Substitutions in an antibody Fv against a Bacillaceae DNA-binding protein

The starting design is an antibody Fv whose heavy chain (HC) and light chain (LC) sit against a strand and neighboring loops of a DNA-binding protein from Bacillaceae.

Target: MELYKNMEFEMKSSFMPNLTNSERLKILEVTQGSIVIKMDNSNYRGVFPRDSFQYWIKKGSLVYIDDHKEKTS

Starting design: VH: QITLKESGPTLVKPTQTLTLTCTVSGFSLTDYNVHWIRQPPGKALEWLGVIQPMGFAGYNAAFMSRLTITKDNSKNQVVLTMNNMDPVDTATYYCARSRILTLPFDYWGQGTLVTVSS VL: DIQMTQSPSSLSASVGDRVTITCKASQDISNKLAWYQQKPGKAPKLLIYDASSRFTGVPDRFSGSGYGTDFTFTISSLQPEDIATYFCQQTYNLPATFGQGTKLEIK

The predicted pose of the binder on its target:
């Protein structure tokens, strides 16, 4: 999946990199080789190799939170 | 026998870059987290960051602008790089491991004192 | 960040005494607290994790208790080799944060 700044993901219990009691992470920066993130409720920053981040999405351990809603009148 | 050992310069001038290497034995970097922690003289320990089995690096946000942690699994080495050193960065620097999914540091290196002065 | 307040900062006791050290977290950390022993010039050693579980090889005179914000570390009968600095660490979240330590001396 294409990754960009401000995307949020739910971290499932199978997401091993989560050493915190946070439930969500947000992408702060996307570089050519890295994904920079923050976890909610912490003064903590993470840097994934891009392939490593995509691995966790593929395994279902990171689940994209799409809070975009289309409202029809 | 599980061991971790820090190596690198013990004297660094202000503005220079510090590079420390943690060499591990008795376990694989593909199975355990390795953390960097420092202790300024007379002060509490400060957690700097972690490198995890699949290459995720986590940082204390207070240091992230000048801190990089990398590893080479085949060489059993974890490397701390800290830019723009200042005398307040004088401390004993430790590497320590934790099991995946946990934060207690079950084994520590002996530490190396790094002094930052003109 | 979660602040850890440890007391006392120093303690003097006799061989055979019961020694108690406390740690208080600035927020609820469940049972996620570790205790370490550090002798001068040496690496810290893990003694207790998850508030009350002894790490491998740790003598049973070392114990811990607590939940939430208030935690206690106890040495049931002080031995001469227990001279060290003891400190707590919350293991609830990152950044990891530590108490300032308690220096334990023998009278």
């Amino acid at each position: 999946m294409e990754l960009y700044k401000n995307m949020e993901f739910e971290m499932k219990s199978s997401f091993m990199p989560n050493l915190t009691n946070s439930e969500r992470l947000k992408i702060l920066e996307v570089t050519q080789g890295s994904i920079v993130i923050k976890m909610d409720n912490s003064n903590y920053r993470g840097v994934f190799p891009r392939d490593s981040f995509q691995y966790w999405i593929k395994k279902g351990s990171l689940v994209y939170i799409d809070d975009h809603k289309e409202k029809t009148s | 026998q599980i061991t971790l050992k820090e190596s690198g310069p013990t004297l660094v001038k202000p503005t220079q870059t510090l590079t420390l290497t943690c060499t591990v034995s008795g376990f694989s970097l593909t199975d355990y987290n390795v953390h960097w922690i420092r202790q300024p003289p007379g002060k509490a320990l400060e957690w700097l960051g972690v490198i995890q089995p699949m290459g995720f690096a986590g940082y204390n946000a207070a240091f992230m602008s000048r801190l990089t942690i990398t590893k080479d699994n085949s060489k059993n080495q974890v490397v701390l790089t800290m830019n723009n050193m200042d005398p307040v960065d004088t401390a004993t620097y430790y590497c320590a491991r934790s099991r995946i999914l946990t934060l207690p540091f079950d084994y520590w290196g002996q530490g190396t004192l790094v002094t930052v002065s003109s | 960040d979660i602040q850890m307040t440890q007391s006392p900062s120093s303690l003097s006791a006799s061989v055979g005494d019961r020694v108690t050290i406390t740690c208080k977290a600035s927020q609820d950390i469940s049972n996620k607290l570790a205790w370490y022993q550090q002798k001068p010039g040496k690496a810290p050693k893990l003694l207790i994790y998850d508030a009350s579980s002894r790490f491998t090889g740790v003598p049973d005179r070392f114990s811990g208790s607590g939940y939430g914000t208030d935690f206690t570390f106890t040495i049931s009968s002080l031995q001469p080799e227990d001279i060290a600095t003891y400190f707590c660490q919350q293991t609830y979240n990152l950044p990891a944060t530590f108490g300032q330590g308690t220096k334990l001396e023998i009278k």

Numbering is sequential along each chain, and residues without an HC or LC prefix are the target's. HC A57, HC Y59 and HC A61 form backbone hydrogen bonds with V47, R45 and N43, respectively. CDR-H3 meets M16 and L19, while CDR-L3 lies against L19 to N21, N43 and Y44. Every structure and binding outcome here comes from computation, not experiment.

1. HC Y59 bonds to R45 through its backbone and rests on V47. Which way does Y to W at position 59 shift affinity? Neither way; predicted affinity is about unchanged. Tryptophan keeps the bond and spreads over R45, G46 and V47, but the extra coverage apparently adds little. Tyrosine stays.

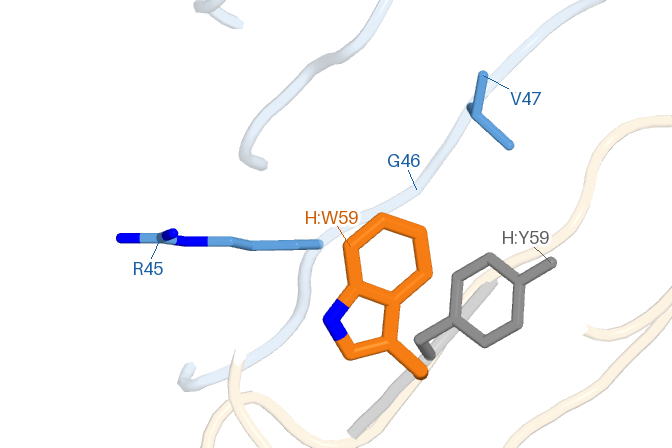
Y to W at HC position 59, with the old side chain gray, the new one orange and target R45, G46 and V47 blue. Each close-up shows one of several predicted models, with close polar atoms joined by dashes; the discussion ignores those that don't recur across predictions.

2. HC I100, in CDR-H3, touches M16. Does I to V at position 100 raise, lower or preserve binding? It is predicted to preserve it. The shorter valine has no consistent target contact, suggesting that this touch on M16 is dispensable. The starting design remains the current lead.

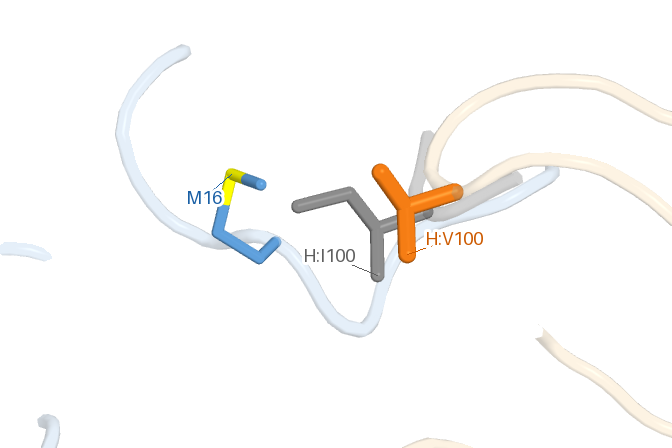
I to V at HC position 100, with target M16.

3. LC Y92, in CDR-L3, lies against N21 and bonds to it through its own backbone. Is Y to F at position 92 worth making? Not for binding; no change is expected. Phenylalanine keeps both interactions, neither of which seems to need the hydroxyl. The substitution is not kept.

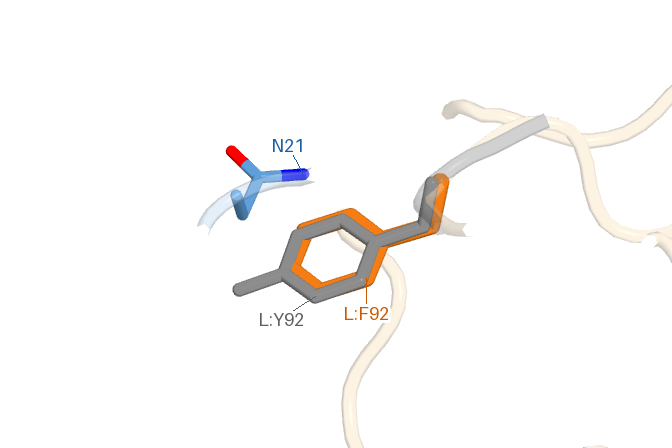
Y to F at LC position 92, with target N21.

4. HC L103, in CDR-H3, leans on L19. Where does L to M at position 103 move affinity? In neither direction, by prediction. Methionine also reaches L19, probably offering a comparable nonpolar surface, and the current lead stands.

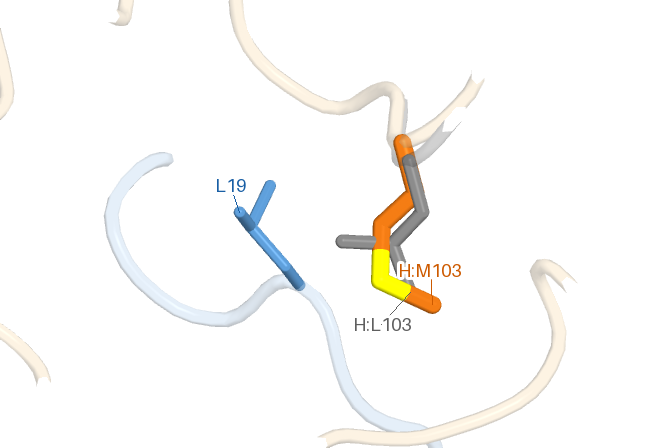
L to M at HC position 103, with target L19.

5. HC Y59, in CDR-H2, pairs with the R45 backbone and touches V47. Does Y to L at position 59 strengthen, weaken or preserve binding? Computed binding is preserved. Leucine loses V47 but keeps the backbone bond, which likely matters more here than the side chain. Tyrosine again stays.

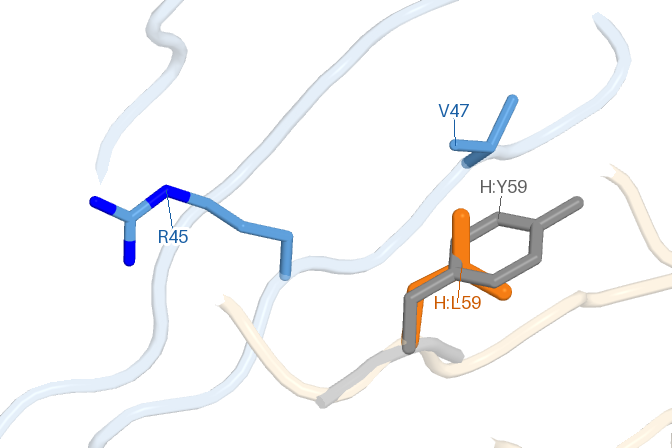
Y to L at HC position 59, with target R45 and V47.

6. HC V50, in CDR-H2, only grazes Y44. Would V to R at position 50 pay off? Probably not; binding is predicted to fall sharply. The design has no reliable modelled placement, so its contacts cannot be read. A long, charged side chain may not fit where a small, nonpolar one sits. Valine is retained.

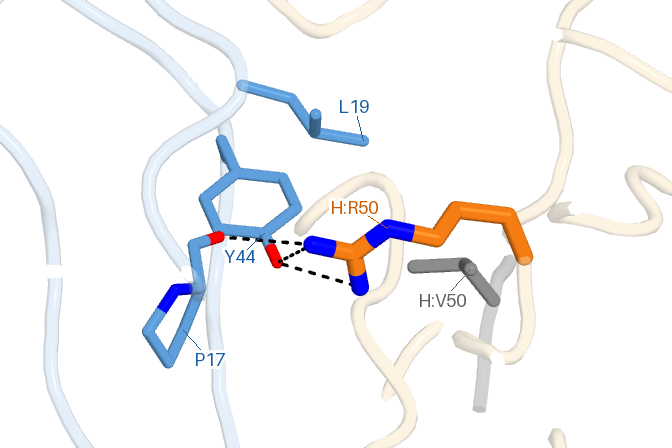
V to R at HC position 50, with target P17, L19 and Y44.

7. HC L103 contacts L19. In which direction does L to I at position 103 shift affinity? Upward; predicted affinity rises. Isoleucine meets the same residue, so the contacts do not explain the gain, though branching nearer the backbone might subtly alter the fit. This design becomes the current lead.

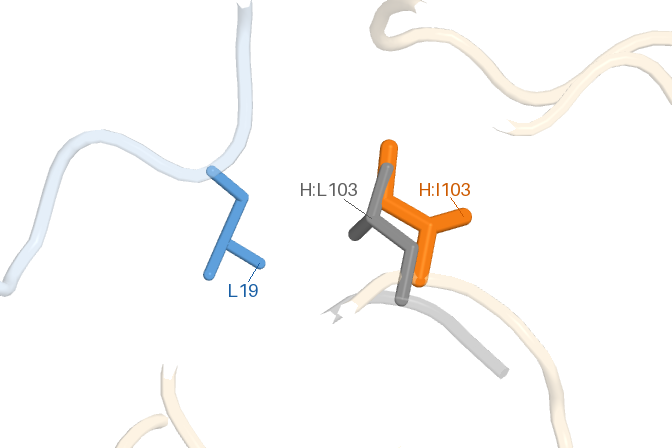
L to I at HC position 103, with target L19.

8. LC P95, in CDR-L3, nestles against N43 and Y44. Does P to Q at position 95 raise, lower or preserve binding? It lowers predicted binding greatly. Glutamine touches only Y44. Although LC L94 gains a backbone bond with L19, HC A61 loses its N43 bond and R45 contact, and HC Y59 leaves V47. Proline, which stays, may hold a loop shape that helps seat both chains.

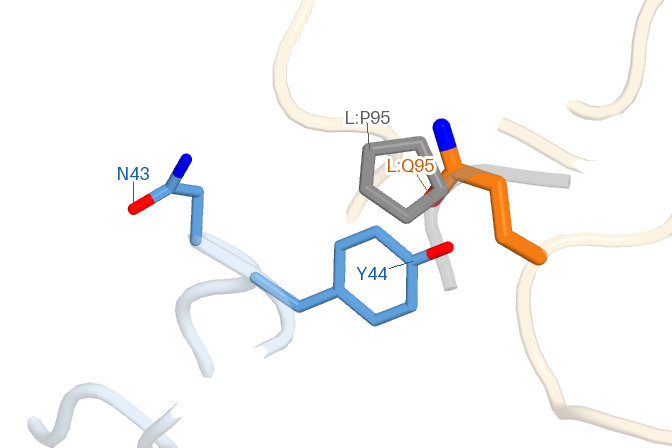
P to Q at LC position 95, with target N43 and Y44.

9. HC Q52, in CDR-H2, touches P17 and hydrogen-bonds to its backbone. Is Q to V at position 52 worthwhile? Probably not; weaker binding is expected. Valine still touches P17 but cannot supply the bond. New contacts from HC N33 and HC V50 to L19, and from HC F56 to I37, apparently fail to compensate. Glutamine remains.

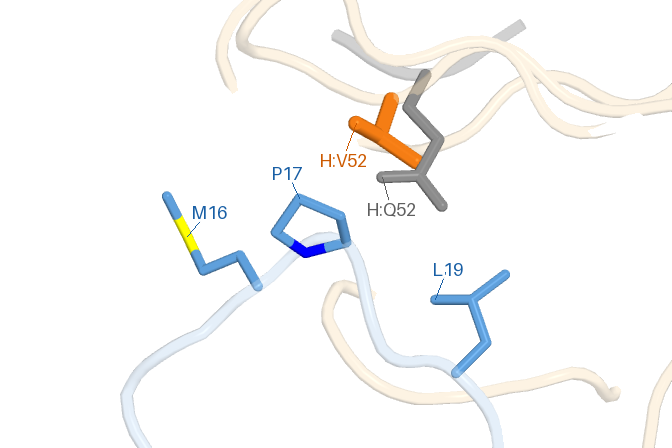
Q to V at HC position 52, with target M16, P17 and L19.

10. LC L94, in CDR-L3, sits among L19, T20 and Y44. Which way does L to W at position 94 move affinity? Downward; computed affinity drops. Tryptophan keeps those neighbors and adds a hydrogen bond to the L19 backbone, so the contacts alone do not explain the loss. Its bulk may fit poorly, and leucine stays.

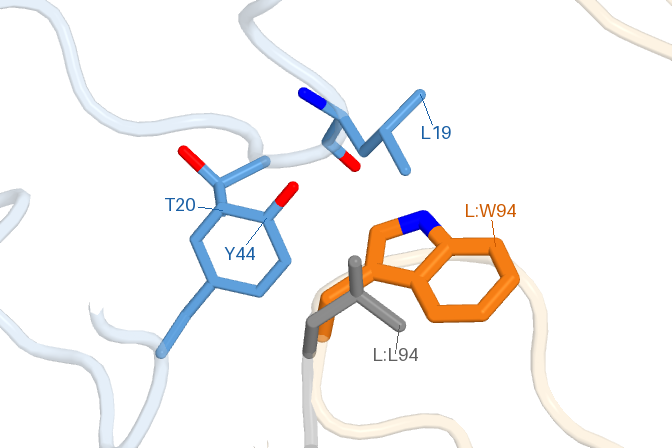
L to W at LC position 94, with target L19, T20 and Y44.

11. HC F56, in CDR-H2, contacts P17, Y44, G46, V47 and F48. Does F to P at position 56 raise, lower or preserve binding? It is predicted to raise it. Proline touches only P17 and F48. Meanwhile, HC Q52 gains a hydrogen bond to Y44, and LC L94 trades its T20 contact for a bond from its backbone to S42. Proline may steady the loop beside the strand pairing. This design is now the current lead.

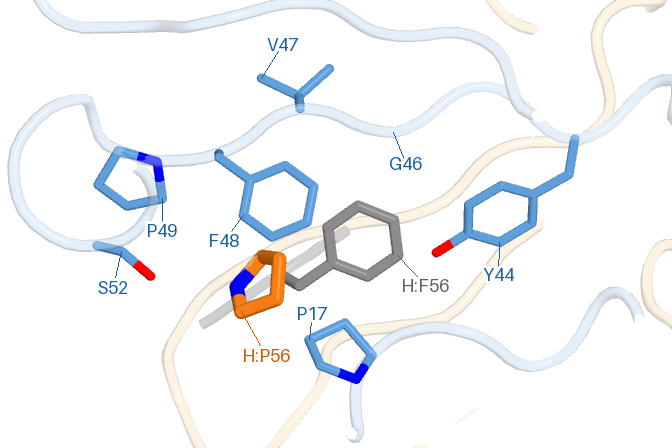
F to P at HC position 56, with target residues including P17, Y44, G46, V47 and F48.

12. HC A57, in CDR-H2, pairs with the V47 backbone. Is A to W at position 57 worth making? Probably, yes; a gain in binding is predicted. Tryptophan keeps the bond and also rests against V47, plausibly burying nonpolar surface. Elsewhere, HC N33 reaches L19, HC Y59 reaches R45 and LC D1 reaches N43, while HC Q52 loses its Y44 bond and HC M64 leaves R45. The design takes over as the current lead.

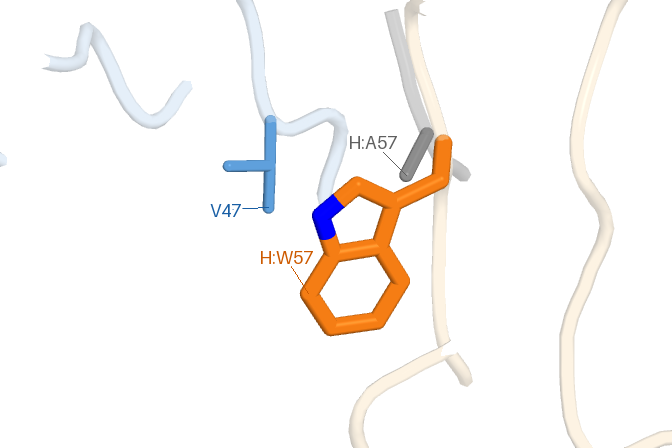
A to W at HC position 57, with target V47.

13. HC Q52 now touches P17 and L19 and still bonds to the P17 backbone. Where does Q to Y at position 52 send affinity? Downward; affinity is expected to drop. Tyrosine contacts P17, L19 and Y44, but bonds to Y44 instead of P17. LC L94 gains a backbone bond with L19 and leaves T20, HC N33 leaves L19, and LC Y92 loses its backbone pairing with N21. As with valine, the missing P17 bond is a likely cause. Glutamine stays.

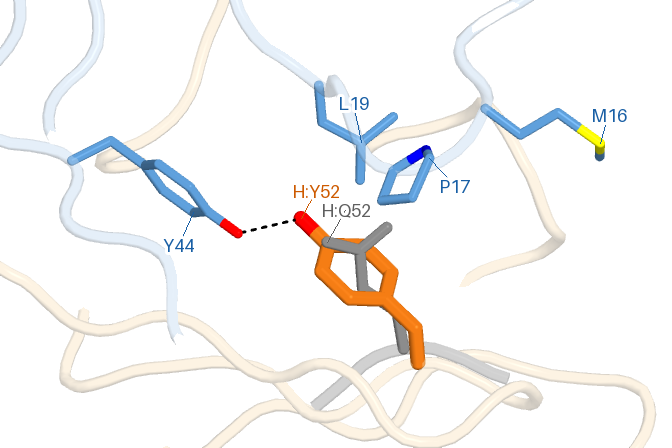
Q to Y at HC position 52, with target M16, P17, L19 and Y44.

14. HC P56 rests on P17 and F48. Does P to Y at position 56 strengthen, weaken or preserve binding? Modelled binding is preserved. Tyrosine additionally reaches P49, S52 and W56, hydrogen-bonding to the last. However, HC N33 and HC I103 leave L19, and LC Y92 loses its backbone pairing with N21. The gains and losses may cancel, and proline is retained.

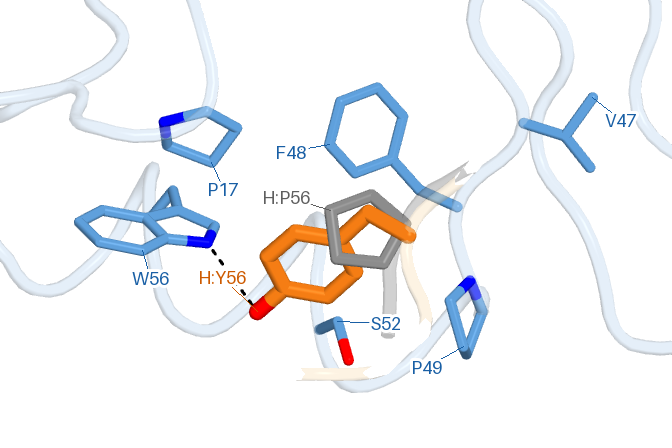
P to Y at HC position 56, with target P17, V47, F48, P49, S52 and W56.

15. HC I103 lies against L19. Would I to L at position 103 be worth it? Not for binding; little change is expected. Leucine still meets L19, though HC N33 leaves that residue and LC Y92 loses its backbone pairing with N21. Isoleucine stays, but its earlier advantage may depend on the surrounding sequence.

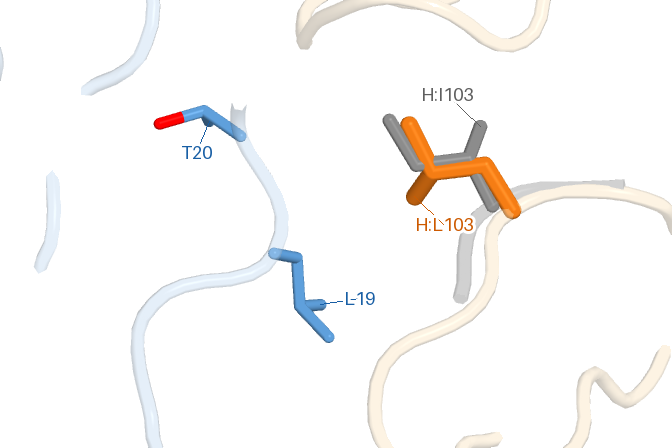
I to L at HC position 103, with target L19 and T20.

The best overall is design 12, which combines L to I at position 103, F to P at position 56 and A to W at position 57, all in the HC. Its interface is confidently modelled, and its predicted binding is far better than that of the starting design.

Final design: VH: QITLKESGPTLVKPTQTLTLTCTVSGFSLTDYNVHWIRQPPGKALEWLGVIQPMGPWGYNAAFMSRLTITKDNSKNQVVLTMNNMDPVDTATYYCARSRILTIPFDYWGQGTLVTVSS VL: DIQMTQSPSSLSASVGDRVTITCKASQDISNKLAWYQQKPGKAPKLLIYDASSRFTGVPDRFSGSGYGTDFTFTISSLQPEDIATYFCQQTYNLPATFGQGTKLEIK

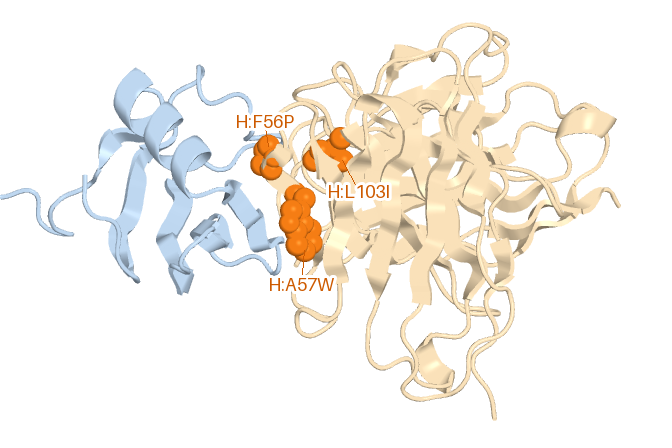
The final complex, with the target pale blue, the binder pale orange and side chains that differ from the start as orange spheres.

For this target, the predictions favor backbone pairing from HC positions 57, 59 and 61 to V47, R45 and N43. Tryptophan at HC 57 adds cover over V47, whereas HC 59 accepts tyrosine, tryptophan or leucine. At HC 56, proline outperforms phenylalanine, and tyrosine matches proline in the presence of HC W57. HC 103 suits a nonpolar side chain against L19, with isoleucine at least as good as leucine.

The predictions also favor glutamine at HC 52 for its bond to the P17 backbone, leucine at LC 94 among L19, T20 and Y44, and proline at LC 95 against N43 and Y44. They weigh against valine or tyrosine at HC 52 and tryptophan at LC 94, and most heavily against arginine at HC 50 and glutamine at LC 95.